The target, bacterial large ribosomal subunit protein uL18: MSLIRKKAQKTQRRVFRVRGNQFSRCEKPRITVFRSLANIYAQIIDDSTQKTLVSFSSLNLEKVQGDKKEVAKLVGLQLGKLAVEKAIKEVFFDRGRYKYHGRVKALADGLREAGLNF

The starting binder, a nanobody numbered sequentially along its chain: QVQLQESGGGLVQPGGSLRLSCTASESLSSFLVVGWYRQISGKERELVARIWIGLPRIDYSDSVKGRFTITRDNTKNTVYLQMNSLKRGDTAVYYCNAIMMEGTRELDIWGQGTQVTVSS

The predicted pose of the binder on its target:
């Protein structure tokens, strides 16, 4: 048995193990957030398929203006409504590198008010 | 399709009061904002008052602050504009407006308008 075959077999098992963990952890869709100086964007992702299930951006709110926290809460409310329409209720909030306050917290508050649990 | 039905316009003397109603064909929770605009003859439509759904925020134009009050009744899908201390300059067609989302697209919904005339 060559070393090359053993390496390939080991690589295959690691891939299966990672996918197995992703399936177990992907029972909950994941909320991701992106924030710029002017805008906030969020999406809900199925990690097992890496598909975006729903998304919403402050850029979608052209006629509705407010301060940045107010807009962030509206983004959360609208994203949450889209999610509930697709029977998505239990999610994981992945704040990434952002701290959980300010606009990110406002977005999360909107998501919870729309009916998401996390 | 979503509709807004206005009522309560009419003729009133200066200093008088009127209450406008705007009834939506679906729940107010479907909207981002609901409010009132007016068009004074020869001018563009201008914001009068609006109430934000989901935020504790109400906006009034400076010309109506302290005289007009916007409220809502969620059980009736209705937004009200109480207009007190009316002035001749308040004479206009008053329109109900709502903004909602269809997916990620903003929809801008208007009523047909109701005439308010303030005349001695």
């Amino acid at each position: 048995m060559s070393l090359i075959r053993k390496k390939a077999q080991k690589t295959q098992r690691r891939v299966f193990r990672v996918r197995g963990n992703q399936f177990s952890r992907c029972e909950k869709p994941r909320i991701t957030v992106f924030r710029s100086l002017a805008n906030i964007y969020a999406q809900i992702i199925d990690d097992s398929t890496q598909k975006t299930l729903v998304s919403f951006s402050s850029l979608n709110l052209e006629k509705v203006q407010g301060d940045k926290k107010e807009v962030a809460k509206l983004v959360g409310l609208q994203l949450g409504k889209l999610a509930v329409e697709k029977a998505i209720k239990e999610v994981f909030f992945d704040r990434g590198r952002y701290k959980y306050h300010g606009r990110v917290k406002a977005l999360a508050d909107g998501l919870r008010e729309a009916g998401l649990n996390f | 399709q979503v509709q807004l039905q206005e009522s309560g316009g009419g003729l009133v003397q200066p200093g008088g009061s009127l209450r406008l109603s705007c009834t939506a064909s679906e729940s107010l929770s479907s909207f981002l904002v609901v409010g009132w605009y007016r068009q004074i003859s020869g001018k563009e439509r201008e914001l009068v008052a609006r109430i934000w759904i989901g935020l504790p925020r109400i906006d009034y134009s400076d010309s109506v602050k302290g005289r007009f009050t916007i409220t809502r009744d969620n059980t009736k899908n209705t937004v009200y504009l109480q207009m007190n201390s009316l002035k001749r300059g308040d004479t206009a067609v008053y329109y109900c407006n709502a903004i909602m989302m269809e997916g990620t697209r903003e929809l801008d919904i208007w009523g047909q308008g109701t005439q308010v005339t303030v005349s001695s």

The target site comprised a strand bearing Phe56, a loop from Leu61 to Gly66, and a helical face including Glu70, Lys73, Leu74, Leu77, Gln78 and Lys81. The nanobody's CDR1 and CDR2 lay mainly against the helix and loop, and CDR3 against the loop and strand. Nothing was measured: all structures and effects on binding were computed. Each mutant was compared with its parent, the best design up to that point.

## Mutant 1: positions 32, 55 and 57

The Leu32Arg + Leu55Met + Arg57Ser mutant was predicted to lose much of its affinity. No reliable complex emerged. In the parent, Leu32 had rested on target Val64 and Gln78, Leu55 had lain against target Glu70, Lys73 and Leu74, and Arg57 had formed a salt bridge with Glu70 and a hydrogen bond to the target's Gln65 backbone. Moving a positive charge from beside an acid to a largely nonpolar patch was plausibly costly.

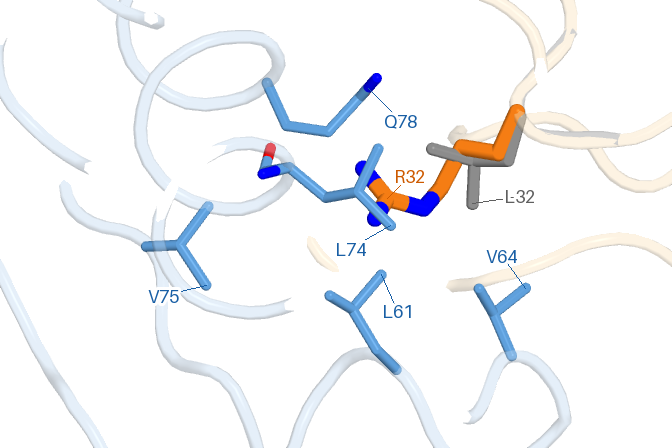
Leu32Arg laid onto the parent's pose near target Val64, Leu74 and Gln78, with the old side chain gray, the new one orange and target residues blue. Only one of the repeated predictions is pictured each time, with dashes for its possible hydrogen bonds; the discussion ignores those that don't recur across predictions.

## Mutant 2: positions 29, 50 and 103

Relative to the parent, Ser29Arg + Arg50His + Gly103Leu greatly weakened the predicted association. The binder could not be placed with confidence. Ser29 had only grazed target Lys81, Gly103 had brushed target Phe56 and Leu82, and Arg50 had no consistent partner. Such light contacts did not explain the loss, although the CDR3 loop may have needed glycine's flexibility.

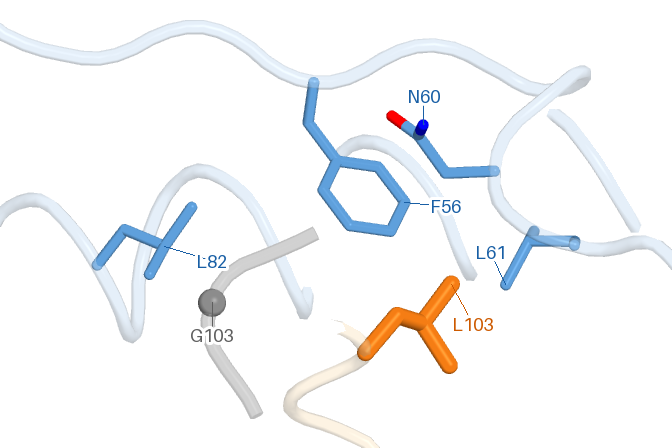
Gly103Leu superimposed on the parent's pose near target Phe56 and Leu82.

## Mutant 3: positions 57 and 99

As a result of Arg57Lys + Ile99Leu, computed affinity fell sharply. Both replacements were conservative, yet no dependable pose remained. Lysine kept the charge but lacked arginine's broad hydrogen-bonding group, while leucine shifted the branch point of a side chain that had fitted against target Lys63 and Val64. Either could have mattered.

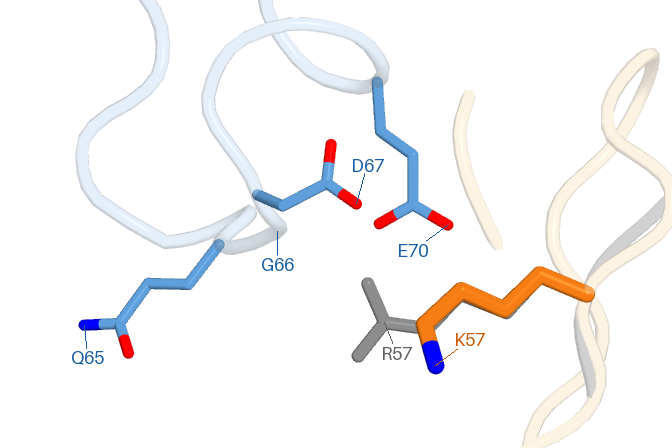
Arg57Lys overlaid on the parent's pose beside target Gln65 and Glu70.

## Mutant 4: positions 29, 54 and 57

Carrying Ser29Thr + Gly54Ile + Arg57Phe, the binder was expected to attach far less firmly. Its position was unresolved. Phenylalanine could not replace the salt bridge to target Glu70, and β-branched isoleucine may have strained the backbone at position 54, which had hydrogen-bonded to target Lys73.

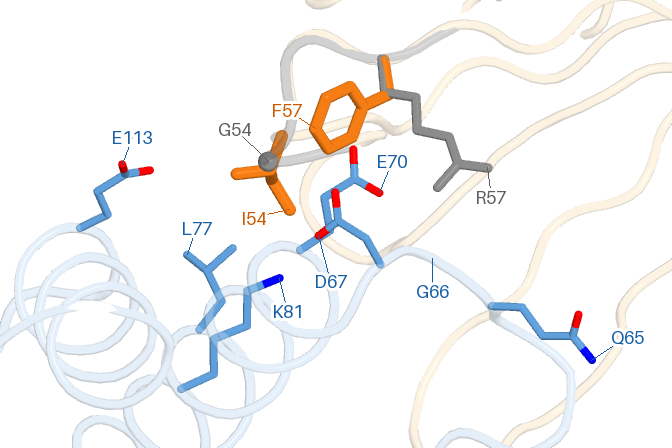
Arg57Phe and Gly54Ile set onto the parent's pose near target Glu70, Leu77 and Lys81.

## Mutant 5: positions 52, 101 and 104

Judged against the parent, the Trp52Tyr + Met101Phe + Thr104Ile mutant's modelled hold was firmer. Phe101 kept methionine's contacts with target Phe56, Asn60 and Gln78 and also reached Leu61. Ile104, like threonine, lay on target Phe56 and Asn60. Tyr52 retained target Val64 but gave up Leu74, which the binder's Leu32 now touched. Fuller nonpolar coverage around Phe56 was a reasonable explanation, though no replacement was tested alone. This mutant became the parent.

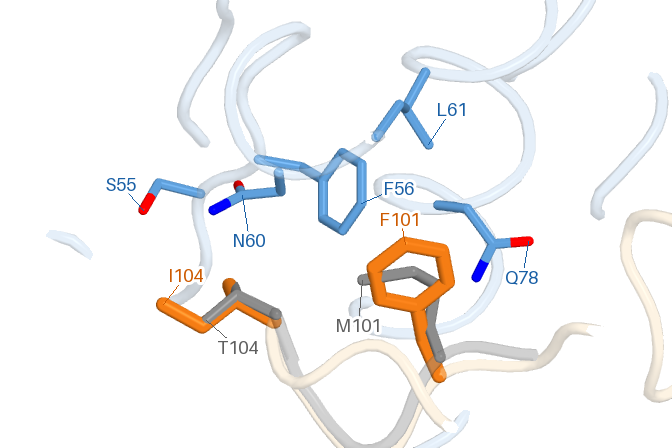
Met101Phe and Thr104Ile beside target Phe56, Asn60 and Leu61.

## Mutant 6: positions 32, 57 and 108

The Leu32Tyr + Arg57Lys + Asp108Ser mutant was predicted to suffer a large loss of affinity. It yielded no trustworthy complex. The replacements enlarged a side chain resting on target Leu74, altered the partner of target Glu70, and removed the acid that had paired with target Lys63.

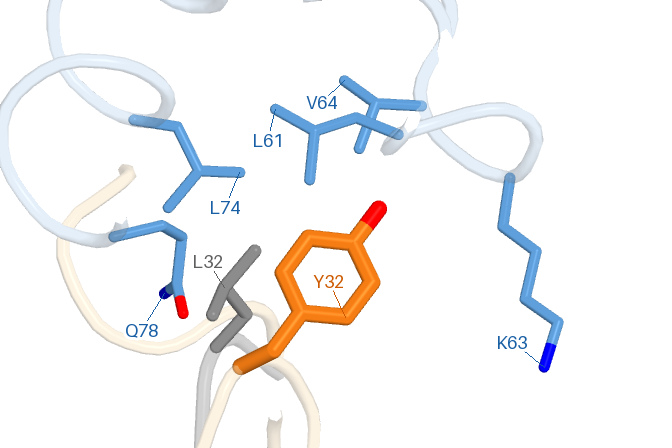
Leu32Tyr among target Leu61, Val64, Leu74 and Gln78.

## Mutant 7: positions 32 and 108

Relative to the parent, Leu32Tyr + Asp108Ser severely weakened the computed association. With Arg57 retained, a pose could be assigned, suggesting that arginine helped anchor this parent. Tyr32 spread from target Leu74 onto Leu61 and Val64, but the binder's Val33 and Ile99 lost Val64, as though the ring had crowded them out. Ser108 lost both the salt bridge and steady contact with target Lys63.

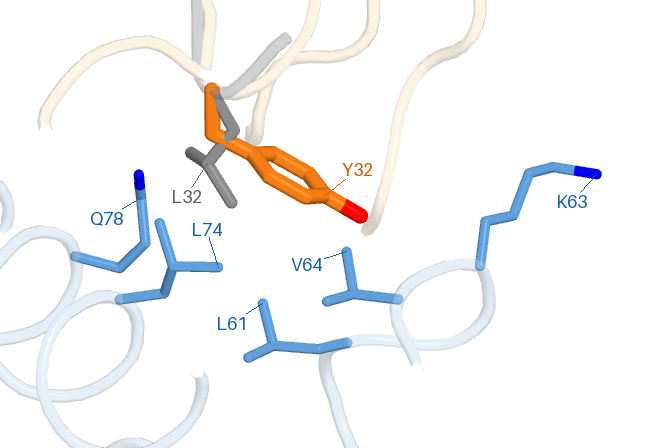
Leu32Tyr with target Leu61, Lys63, Val64 and Leu74.

## Mutant 8: positions 54, 57 and 99

As a result of Gly54Asn + Arg57Tyr + Ile99Gln, much of the predicted affinity was lost. No binding mode was well defined. The charge facing target Glu70 had again been removed, and a polar amide had replaced the hydrocarbon covering target Val64. Both were plausible costs, and the effect of Asn54 could not be separated from them.

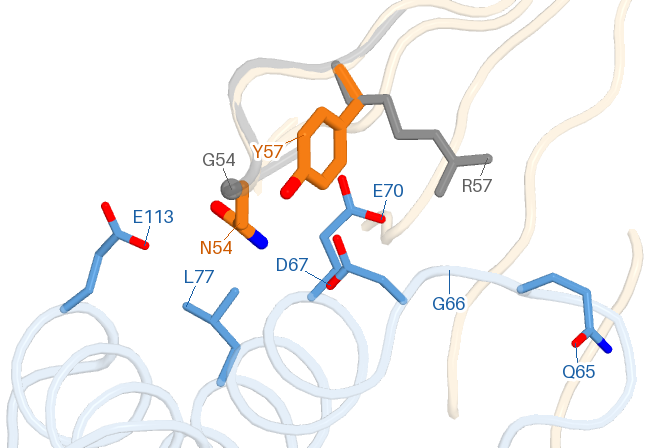
Arg57Tyr and Gly54Asn mapped onto the parent's pose near target Gln65, Glu70 and Leu77.

## Mutant 9: positions 50, 53 and 99

Carrying Arg50Tyr + Ile53Val + Ile99Asn, the binder was expected to attach less firmly. Tyr50 leaned on target Lys63 and hydrogen-bonded to it, where arginine had scarcely reached. However, Val53 lost isoleucine's faint contact with target Leu74 and Leu77, and Asn99 kept Lys63 but released Val64. The binder's Val33 also left Val64, and Ile104 left target Phe56 and Asn60. New polar bonds apparently did not repay the lost packing.

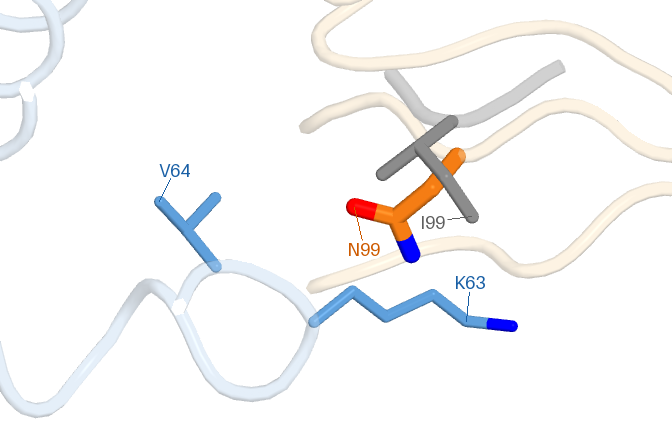
Ile99Asn beside target Lys63 and Val64.

## Mutant 10: positions 54, 57 and 108

Judged against the parent, the Gly54Tyr + Arg57Lys + Asp108Ser mutant had a firmer predicted hold. Tyr54 preserved the backbone hydrogen bond to target Lys73, while its side chain lay against Leu77 and Glu113 and hydrogen-bonded to Lys81. Lys57 kept the salt bridge to target Glu70 without the bond to Gln65, and Ser108 touched target Lys63 without a salt bridge. Since those two replacements gave up interactions, the tyrosine was the likeliest source of the gain, although it was not isolated. All three were carried forward.

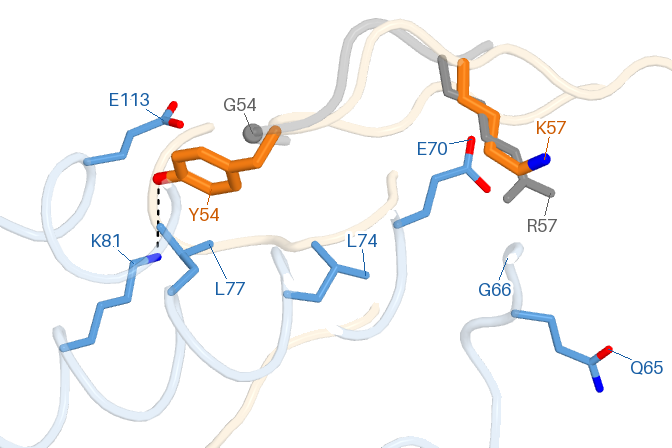
Gly54Tyr and Arg57Lys with target Glu70, Leu77, Lys81 and Glu113.

## Mutant 11: positions 55 and 57

The Leu55Ile + Lys57Tyr mutant was predicted to lose affinity heavily. No convincing pose was found. Tyrosine removed the charge paired with target Glu70, and isoleucine may have fitted poorly where leucine had lain against target Glu70, Lys73 and Leu74.

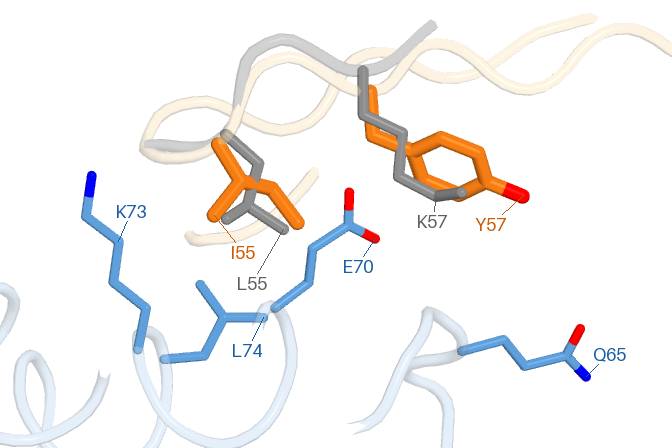
Leu55Ile and Lys57Tyr near target Glu70, Lys73 and Leu74.

## Mutant 12: positions 30, 103 and 106

Relative to the parent, Ser30Asp + Gly103Tyr + Glu106Leu greatly weakened the modelled association. The complex was left undefined. Although Glu106 sat near the like charge of target Glu62, it had hydrogen-bonded to the backbone of Glu62 and Lys63, which a leucine side chain could not do. Bulk at position 103 may have added to the cost, whereas Ser30 had only skimmed target Lys81.

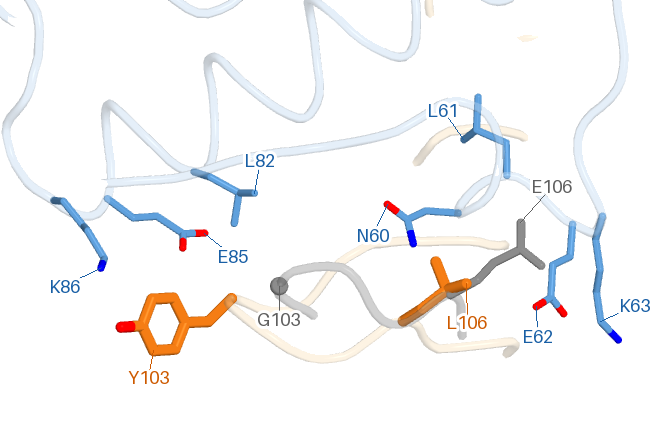
Glu106Leu and Gly103Tyr laid over the parent's pose near target Glu62, Lys63 and Leu82.

## Mutant 13: positions 52, 101 and 108

As a result of Tyr52Phe + Phe101Met + Ser108Asp, computed affinity declined. Phe52 still touched target Val64 but lacked the hydroxyl with which Tyr52, in this parent, bonded to the target's Gln65 backbone. Met101 kept target Phe56 and Gln78 but lost Asn60 and Leu61. Asp108 restored the salt bridge to target Lys63, which apparently could not offset these losses.

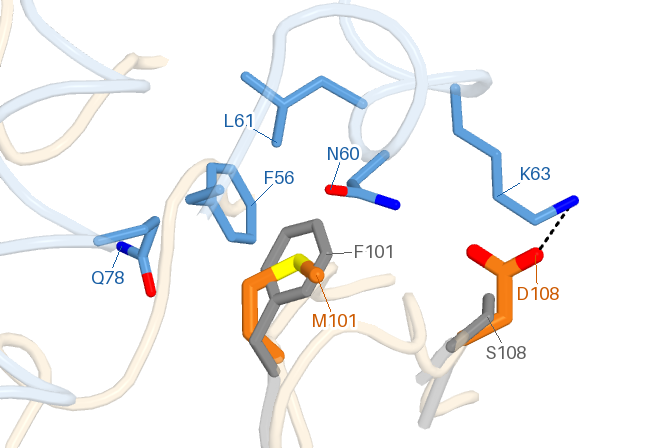
Phe101Met and Ser108Asp with target Phe56, Leu61 and Lys63.

## Mutant 14: positions 52, 55 and 106

Carrying Tyr52Asp + Leu55Phe + Glu106Asp, the binder was expected to attach much less firmly. Its placement was uncertain. Asp52 exchanged the ring on target Val64 for a charge, and Phe55 added bulk against the helix. Asp106 kept glutamate's charge but may have been too short to reach the backbone of target Glu62 and Lys63.

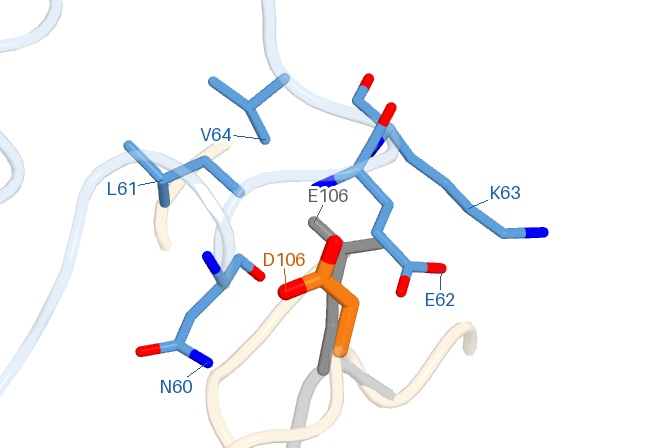
Glu106Asp superimposed on the parent's pose beside target Glu62 and Lys63.

## Mutant 15: positions 30 and 32

Judged against the parent, the Ser30Asp + Leu32Tyr mutant's computed hold was firmer. Tyr32 kept leucine's contacts with target Leu74 and Gln78, added Leu77, and hydrogen-bonded to the side chain and backbone of Gln78. The binder's Gly103 also bonded to Gln78, and Glu106 to the target's Val64 backbone. Asp30 had no steady partner, though an electrostatic contribution could not be excluded.

In mutant 7, Tyr32 had leaned toward the target loop, whereas here it lay along the helix. Its value therefore seemed to depend on its surroundings. Both replacements were retained.

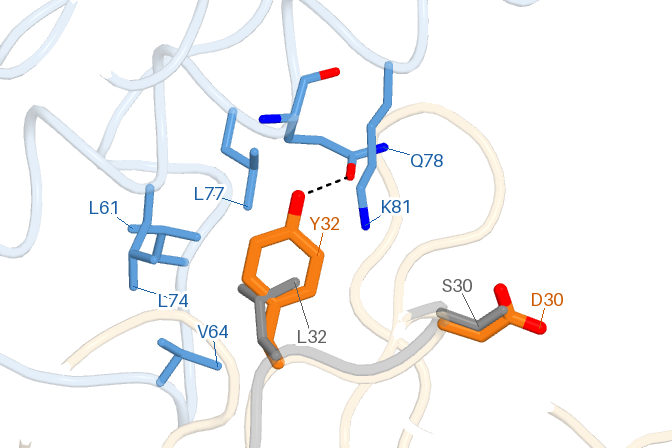
Leu32Tyr and Ser30Asp near target Leu74, Leu77, Gln78 and Lys81.

## Mutant 16: positions 57, 101 and 104

The Lys57Arg + Phe101Ile + Ile104Thr mutant was predicted to lose affinity. Arg57 kept the salt bridge to target Glu70 and regained the Gln65 backbone bond. Ile101 still touched target Phe56, Leu61 and Gln78, and Thr104 still touched Phe56, while the binder's Arg50 lost a bond to the target's Lys63 backbone. The contacts alone gave no clear explanation, but the less extensive nonpolar side chains may have covered Phe56 less well.

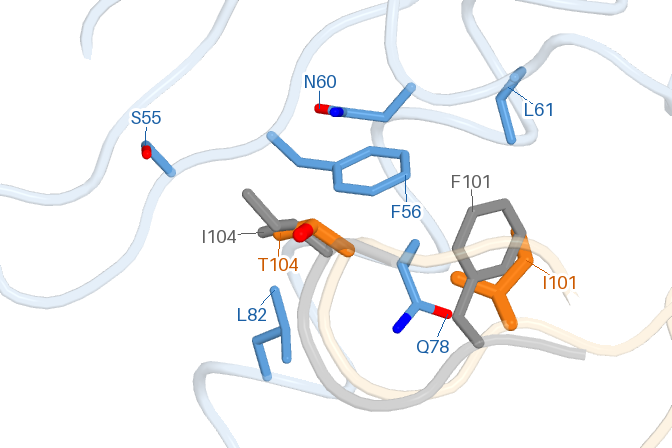
Phe101Ile and Ile104Thr beside target Phe56, Leu61 and Gln78.

## The final design

Mutant 15 was the best design overall, with a confidently modelled interface and far stronger predicted binding than the starting nanobody. It carried Ser30Asp + Leu32Tyr + Trp52Tyr + Gly54Tyr + Arg57Lys + Met101Phe + Thr104Ile + Asp108Ser.

Its sequence: QVQLQESGGGLVQPGGSLRLSCTASESLSDFYVVGWYRQISGKERELVARIYIYLPKIDYSDSVKGRFTITRDNTKNTVYLQMNSLKRGDTAVYYCNAIMFEGIRELSIWGQGTQVTVSS

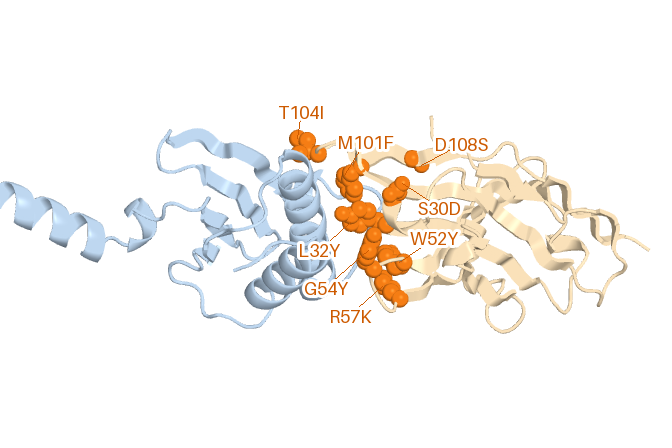
The final complex, with the target pale blue, the binder pale orange and side chains that differ from the start as orange spheres.

The predictions favored side chains that both packed and hydrogen-bonded. Tyrosines at binder positions 32 and 54 together covered target Leu74 and Leu77 while bonding to Gln78 and Lys81, and Tyr52 reached the target's Gln65 backbone. Nonpolar residues were preferred elsewhere: Phe101 and Ile104 over target Phe56, Val33 and Ile99 on target Val64, and Leu55 on target Leu74. Target Glu70 was best met by lysine or arginine at position 57, and the backbone of the target loop by the full length of Glu106. A salt bridge from position 108 to target Lys63 was dispensable.

The predictions argued against an uncharged residue at position 57, a polar one at 99, bulk at 103, and replacing Leu55 or Glu106. Because every mutant combined replacements, these preferences remained inferences, and the same side chain could fare differently with different neighbors.